Designing a minibinder against NuoE

The target is NADH-quinone oxidoreductase subunit NuoE from Acidobacteriota.

Target sequence: MTGNDTDAGPRLARVIVDQIDALRARYPTEEALLLPALHLVQEHAGGWLSEESIEAVADLLHLPVAKVAGVVSFYDMYHEHPVGRHRIRVCTNLSCQLRGAEELMELLQRELAVGEGQITPDGRCSFVHFECLGSCDTAPMAMIDDDYHENLTPGRLRQIVRELK

Starting binder: MSEAEKLYEEKKKKIENIEFKDVSEQEAYGMKLYGKFKEKAKKLYKEGKLSYKEYREVEKYGLFLHMLDTELYFKKLRKKENN

Predicted starting complex, target first:
């Protein structure tokens, strides 16, 4: 493929485009339509929005890609990476970096044998970094699913990860 | 009905009675409503008043509140045009 202007075909399924177009009566501006459109696209795509999906929504609604990407990052419901059954989020803000957050990220890559933003082959886990408002008293921390785990060591994180089903 | 659903229905009733000057005011309200709903749900979860599942659903209900606010705004505009 030579780029996004080739005959790579439609980036969104016809049924999703039709569903989005049907919503225009209820959401008559492209800005108003953006949230419900992203919801439909994410549900169809298996629970996350690829960069290609974000670009496709922007093209369909005639909005700048930066606008669509900003909305995707603002709302916690939208996921920019494949999500395993157990979603691990390691805080990499300054307090956590000073307390060894990168060691936790390196452990996860070794233990799960996948990179950041990837799903393990068995579908069990995925991990990404994020920015929390943590303090030095709680660092380093990670969220595993929606549970907070504070003052983590690599050994403790390895134990938790091995117990996830 | 879950506590998250009860919070949603409470906010829904408030949205139904708001008149917005224009779409910019409506959108700003929708963003603010999402933020406040999410923060209230987080507080209730920390206090043990929401289950883990209810808290995990918080972004879904907050997004639906914003979408509802937008839909109701345009529905009211269409009523004015048909009068």
């Amino acid at each position: 493929m030579t780029g996004n202007d080739t005959d790579a075909g439609p980036r969104l399924a016809r049924v999703i485009v039709d569903q989005i177009d049907a919503l225009r009566a209820r959401y008559p501006t492209e800005e108003a339509l953006l949230l419900p459109a992203l919801h439909l696209v994410q549900e169809h795509a298996g629970g996350w929005l690829s960069e290609e999906s974000i670009e496709a929504v922007a093209d369909l609604l005639h909005l700048p890609v930066a606008k669509v990407a900003g909305v995707v990052s603002f709302y916690d419901m939208y996921h920019e990476h494949p999500v395993g059954r157990h979603r691990i989020r390691v805080c990499t803000n300054l307090s956590c970096q000073l307390r060894g957050a990168e060691e936790l990220m390196e452990l996860l890559q070794r233990e799960l044998a996948v990179g950041e933003g990837q799903i393990t082959p068995d579908g069990r886990c995925s991990f990404v970094h994020f920015e929390c408002l943590g303090s030095c008293d709680t660092a380093p921390m990670a969220m595993i699913d929606d549970d907070y785990h504070e003052n983590l060591t690599p050994g403790r994180l390895r134990q938790i990860v091995r117990e996830l089903k | 009905m879950s506590e998250a659903e009860k919070l949603y229905e409470e906010k829904k009733k408030k949205i139904e009675n708001i008149e917005f000057k224009d779409v910019s005011e409506q959108e700003a309200y929708g963003m603010k409503l999402y933020g406040k709903f999410k923060e209230k749900a987080k507080k209730l979860y920390k206090e043990g008043k929401l289950s883990y599942k209810e808290y995990r659903e918080v972004e879904k209900y907050g997004l639906f509140l914003h979408m509802l606010d937008t839909e109701l705004y345009f529905k009211k505009l269409r009523k004015k045009e048909n009068n």

Every structure and every effect on binding described here is a computational prediction, with nothing measured.

1. The first mutant is Y34H/K60H/F64L, with one swap in the binder's second helix and two in its third. The starting design, our parent, has no reliable placement on the target, so its contacts are unknown. Once these swaps are made, the binder is predicted to grip more loosely. It also lacks a settled placement, so contacts cannot explain the decline.

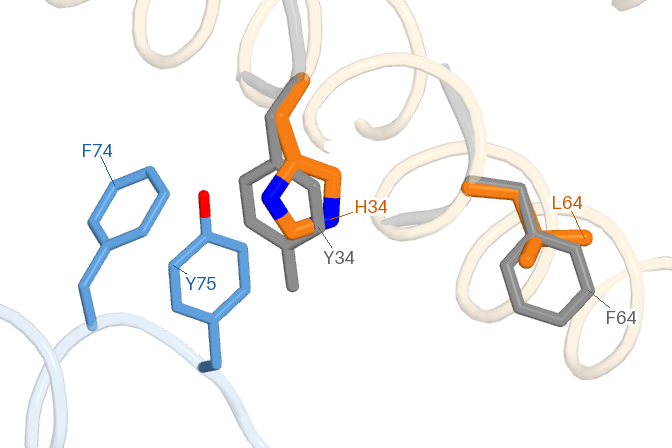
Y34H and F64L near target F74 and Y75, with old side chains gray, new ones orange and target residues blue. Here and below, any dashes link polar atoms that lie close in one sampled model; some don't hold up in repeat predictions, and the text doesn't count them.

2. E59T/M67I/F74Y changes three helix 3 residues of the same unplaced parent. The computed verdict is probably a worse binder. Again no dependable interface emerges to suggest why, and the swaps are dropped.

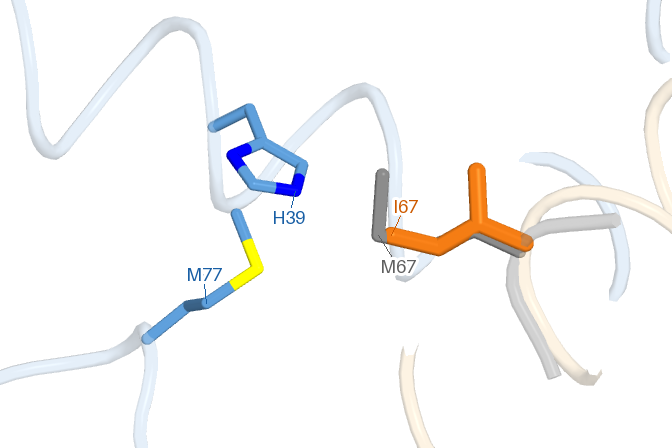
M67I beside target H39 and M77.

3. M31H/E59R puts histidine in helix 2 and reverses a charge in helix 3. Predicted recognition of the target is about the same, so the parent stays. The model does now place the binder, with H31 hydrogen-bonded to target Y75 and R59 salt-bridged to target D76. Plausible contacts alone do not guarantee a gain.

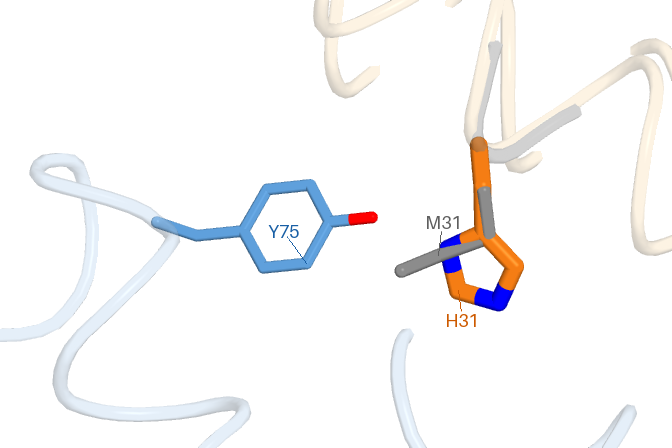
M31H beside target Y75.

4. M31H/Y52Q pairs that histidine with a glutamine in helix 3. Put simply, this mutant is expected to stick much as before. Binder H31 rests against target F74, and Q52 against target D147 and Y148, without evident benefit. Neither swap is kept.

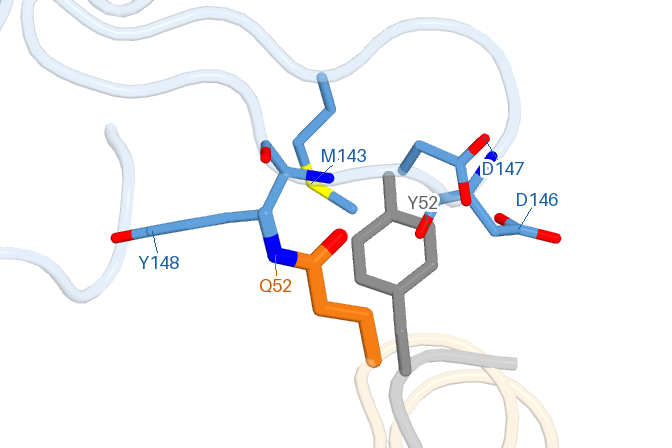
Y52Q among target M143, D146, D147 and Y148.

5. Y34L/E71A/F74Y removes a ring from helix 2, and removes a charge and adds a hydroxyl in helix 3. Relative to the parent, still the starting design, modelled binding deteriorates. The placement is too uncertain to offer a reason, and the mutant is discarded.

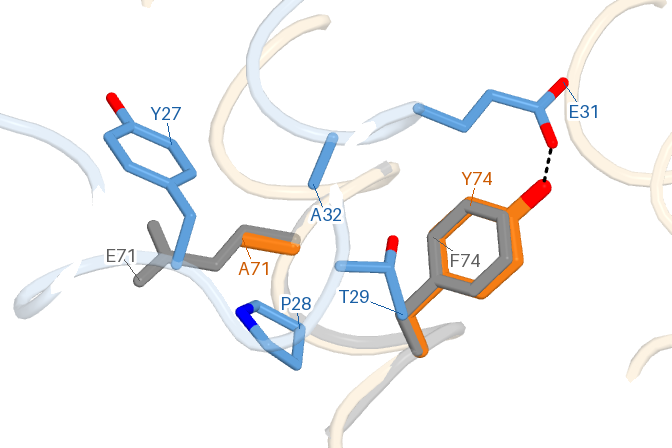
F74Y and E71A near target Y27, P28, T29, E31 and A32.

6. E59R/D69N replaces two acidic residues in helix 3. This mutant probably binds better, according to the prediction, and becomes the parent. Binder R59 forms a salt bridge with target D76 and leans on M77, while N69 has no lasting partner. Less negative charge plausibly suits this acidic site, but E59R brought no net gain in mutant 3, so it cannot take sole credit.

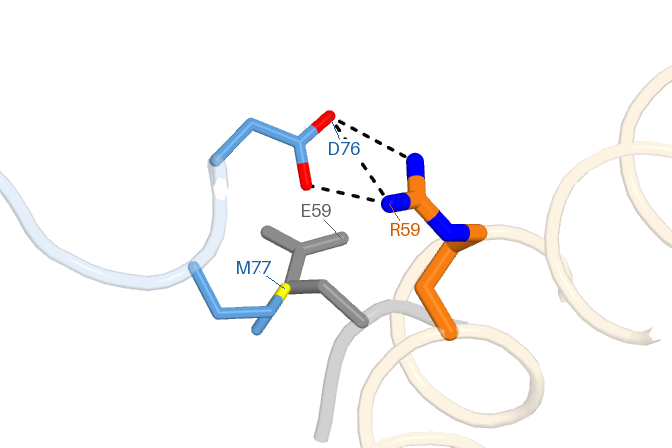
E59R beside target D76 and M77.

7. K53E/F74Y alters binder K53, which has no stable contact, and binder F74, which lies against target P28, T29 and A32. With both swaps made, the predicted grip tightens, and they are kept. Y74 touches the same patch, E53 remains free, and binder Y52 gains contact with target H86 and D145. The benefit may come from a subtle change in seating.

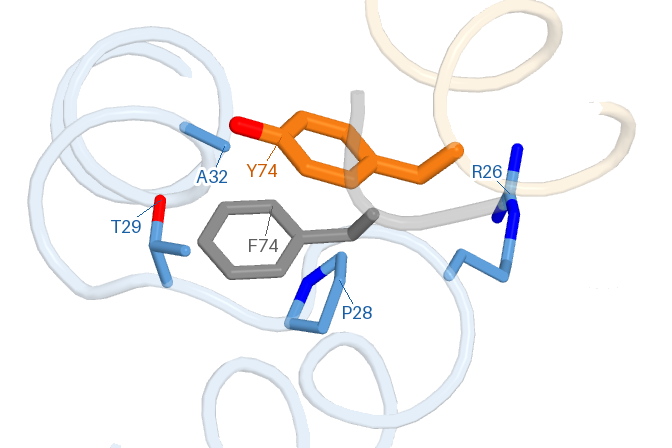
F74Y with target R26, P28, T29 and A32.

8. Y52W/R56L edits the early part of helix 3. Binder Y52 touches target R85, H86 and D145, hydrogen-bonding to D145 and the R85 backbone, while R56 grazes target G84 and R85. The computed call is probably a better binder, and it becomes the parent. W52 retains only contact with R85, L56 has no steady partner, and binder K60 gains a salt bridge to target E43. Removing a positive charge near R85 may outweigh the lost hydrogen bonds.

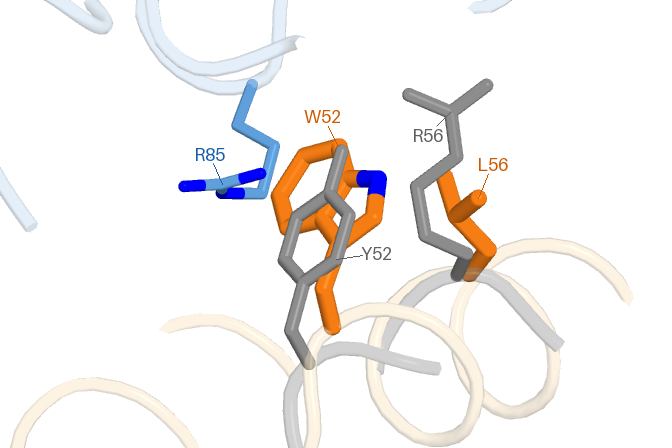
Y52W and R56L beside target R85.

9. K38Q/K46R/E71Y changes three charged residues. Binder K38 pairs with target D76 and D146, K46 brushes target D147, and E71 lies against target R26 and Y27, salt-bridging to R26. Predicted recognition is far poorer, and the parent stays. The mutant has no reliable placement, plausibly because salt bridges disappear at two separate sites.

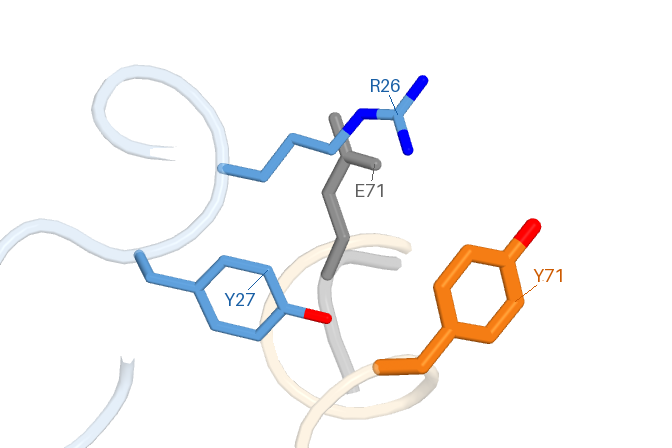
E71Y beside target R26 and Y27.

10. Y34F/K60R makes two conservative swaps. Binder Y34 sits against target Y75 and M77 and hydrogen-bonds to D76 and the backbone of D76 and M77; K60 pairs with target E43. In short, the mutant is expected to stick far less tightly and is dropped. The model can no longer seat it with confidence. The missing tyrosine hydroxyl is the likelier cause, although K60R is not tested separately.

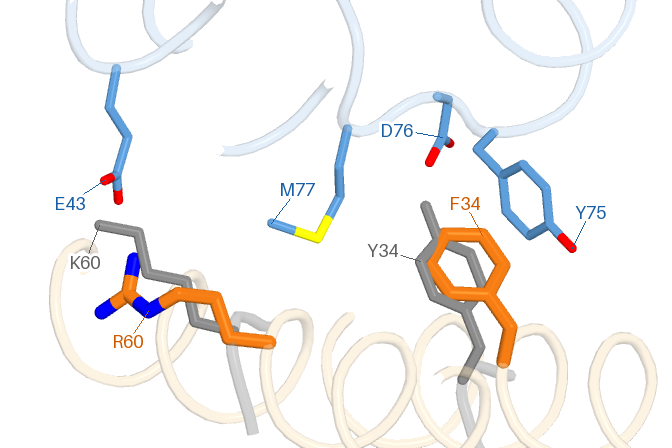
Y34F and K60R with target E43, Y75, D76 and M77.

11. M31N/Y74R/R78I replaces binder M31, which touches target F74; binder Y74, which covers target P28, T29 and A32; and binder R78, which skims target A25 and P28. Modelled binding deteriorates sharply, so the parent stands. N31 and I78 find no stable partners, and R74 lies near the similarly charged target K67. The binder shifts, pairing its E5 and E9 with target R26 while Y34 loses its backbone hydrogen bonds to the target. Losing two packing side chains may have unseated it.

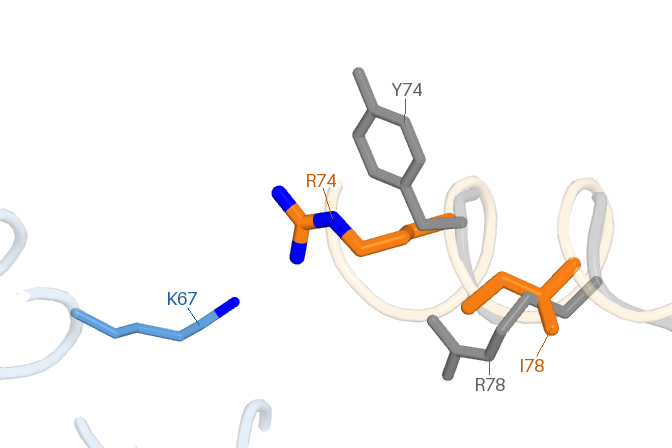
Y74R and R78I, with target K67.

12. K46R/E71V revisits binder K46, at the edge of target D147, and E71, the partner of target R26 and Y27. The mutant probably binds far worse, by prediction, and is set aside. Its placement becomes uncertain even with K38 intact. Loss of the R26 salt bridge could explain both this result and mutant 9, though both also carry K46R.

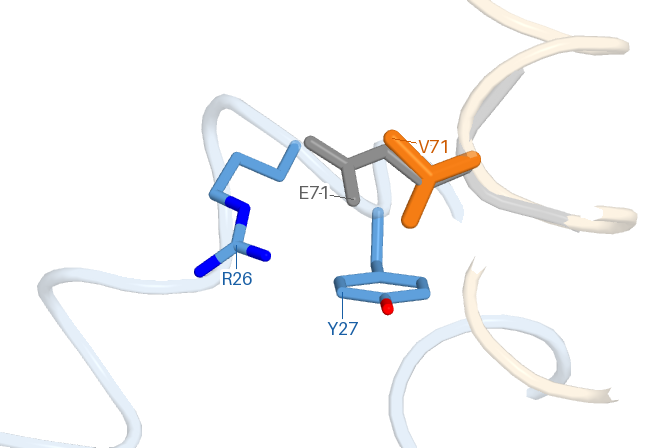
E71V overlaid on the parent's pose beside target R26 and Y27.

13. W52Q/Y55R changes binder W52, which rests on target R85, and Y55, which has no lasting contact. Once the swaps are made, the binder is predicted to grip more tightly, and both carry forward. Q52 touches target R85 and H86 and restores the hydrogen bonds tyrosine once made. R55 salt-bridges to target D146, and binder E53 reaches R85, although the K60 bridge is lost. Since glutamine at 52 brought no net gain in mutant 4, the improvement may depend on this wider polar network.

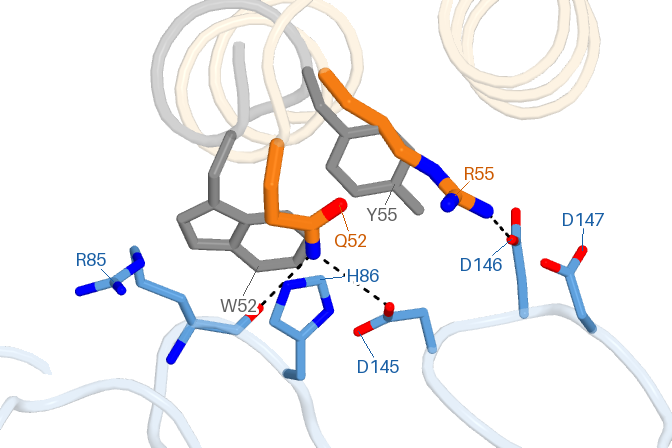
W52Q and Y55R with target R85, H86, D145, D146 and D147.

14. E53K/L63F alters binder E53, against target R85, and L63, against target Y78. The computed verdict is probably a much worse binder, and the parent is retained. F63 reaches target L35 and M77 as well as Y78, but K53 and Q52 no longer rest on R85, and R55 loses its bridge to D146. The larger ring may wedge the helix away, or R85 may repel the lysine.

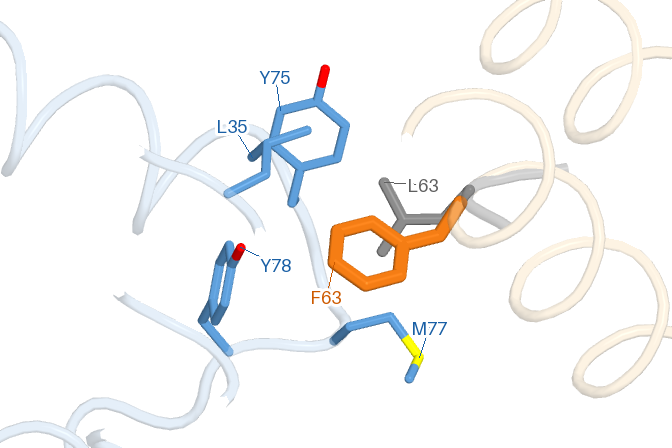
L63F among target L35, Y75, M77 and Y78.

15. K42L/E71R edits two salt-bridging binder residues: K42 pairs with target D147, and E71 with target R26. Predicted recognition is poorer, and neither swap is kept. L42 still touches D147 but offers no charge, while R71 puts a positive charge beside R26. Binder M67 and T70 also lose interactions with target Y27. New contacts elsewhere, including a restored K60 bridge, apparently cannot compensate.

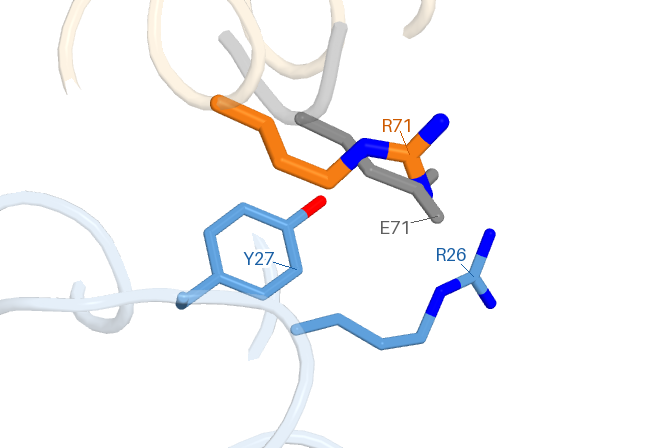
E71R beside target R26 and Y27.

16. M67I/Y74F changes binder M67, which touches target L35, P36 and H39 and hydrogen-bonds through its backbone to Y27, and binder Y74, on target P28, T29 and A32. Put simply, the mutant is expected to stick much less tightly and is rejected. I67 touches Y27, L35 and P36 but loses H39 and the hydrogen bond, while binder F74 loses T29. Branched isoleucine may fit less well than flexible methionine, consistent with mutant 2, but the lost hydroxyl may also matter.

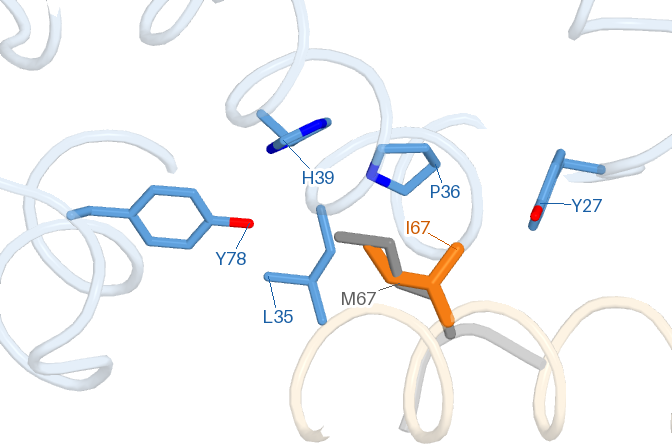
M67I among target Y27, L35, P36, H39 and Y78.

17. K11E/E27D/V58I makes one swap in each binder helix, all at positions without stable target contacts. Relative to the parent, modelled binding improves, and the swaps are kept. The new residues make no lasting contacts either, so the interface does not explain the gain.

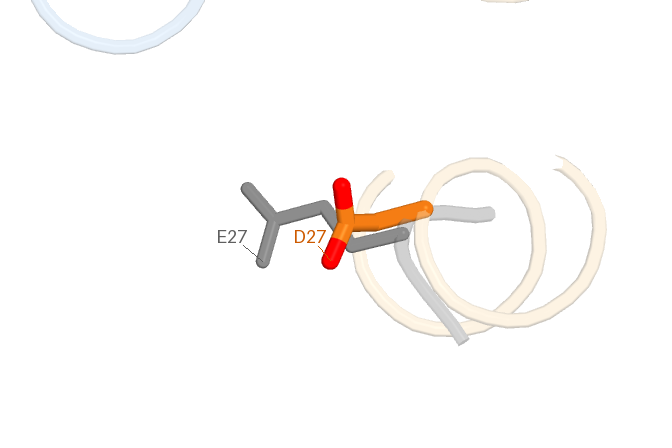
E27D, with no target residue near enough to draw.

Mutant 17 is the best design, predicted to bind far better than the start and with a confidently modelled interface. It carries K11E/E27D/Y52Q/K53E/Y55R/R56L/V58I/E59R/D69N/F74Y.

Final binder: MSEAEKLYEEEKKKIENIEFKDVSEQDAYGMKLYGKFKEKAKKLYKEGKLSQEERLEIRKYGLFLHMLNTELYYKKLRKKENN

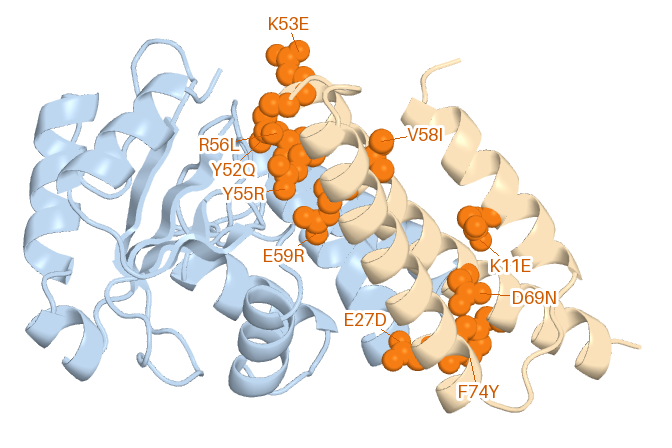
The final complex, with the target pale blue, the binder pale orange and side chains that differ from the start as orange spheres.

The predictions favor a binder whose second and third helices match the target's charges patch by patch. Basic K38, K42, K46, R55 and R59 face target D76, D146 and D147, while acidic E71 faces target R26. Around target R85, they favor a hydrogen-bonding Q52, an acidic E53 and an uncharged L56.

They also favor particular packing side chains: tyrosine at binder 34 to hydrogen-bond with the target's D76 and M77 loop, tyrosine at 74 over target P28, T29 and A32, and methionines at 31 and 67 against target F74 and the L35 to H39 stretch, respectively. Binder L63, F64, H66 and T70 fill out this surface.

Because the swaps come in groups, each single-position preference is an inference. Within that limit, the predictions argue against removing the charges at binder 38, 42 or 71, placing positive residues at 53, 71 or 74, stripping the hydroxyls from 34 or 74, and adding bulk at 63 or branching at 67.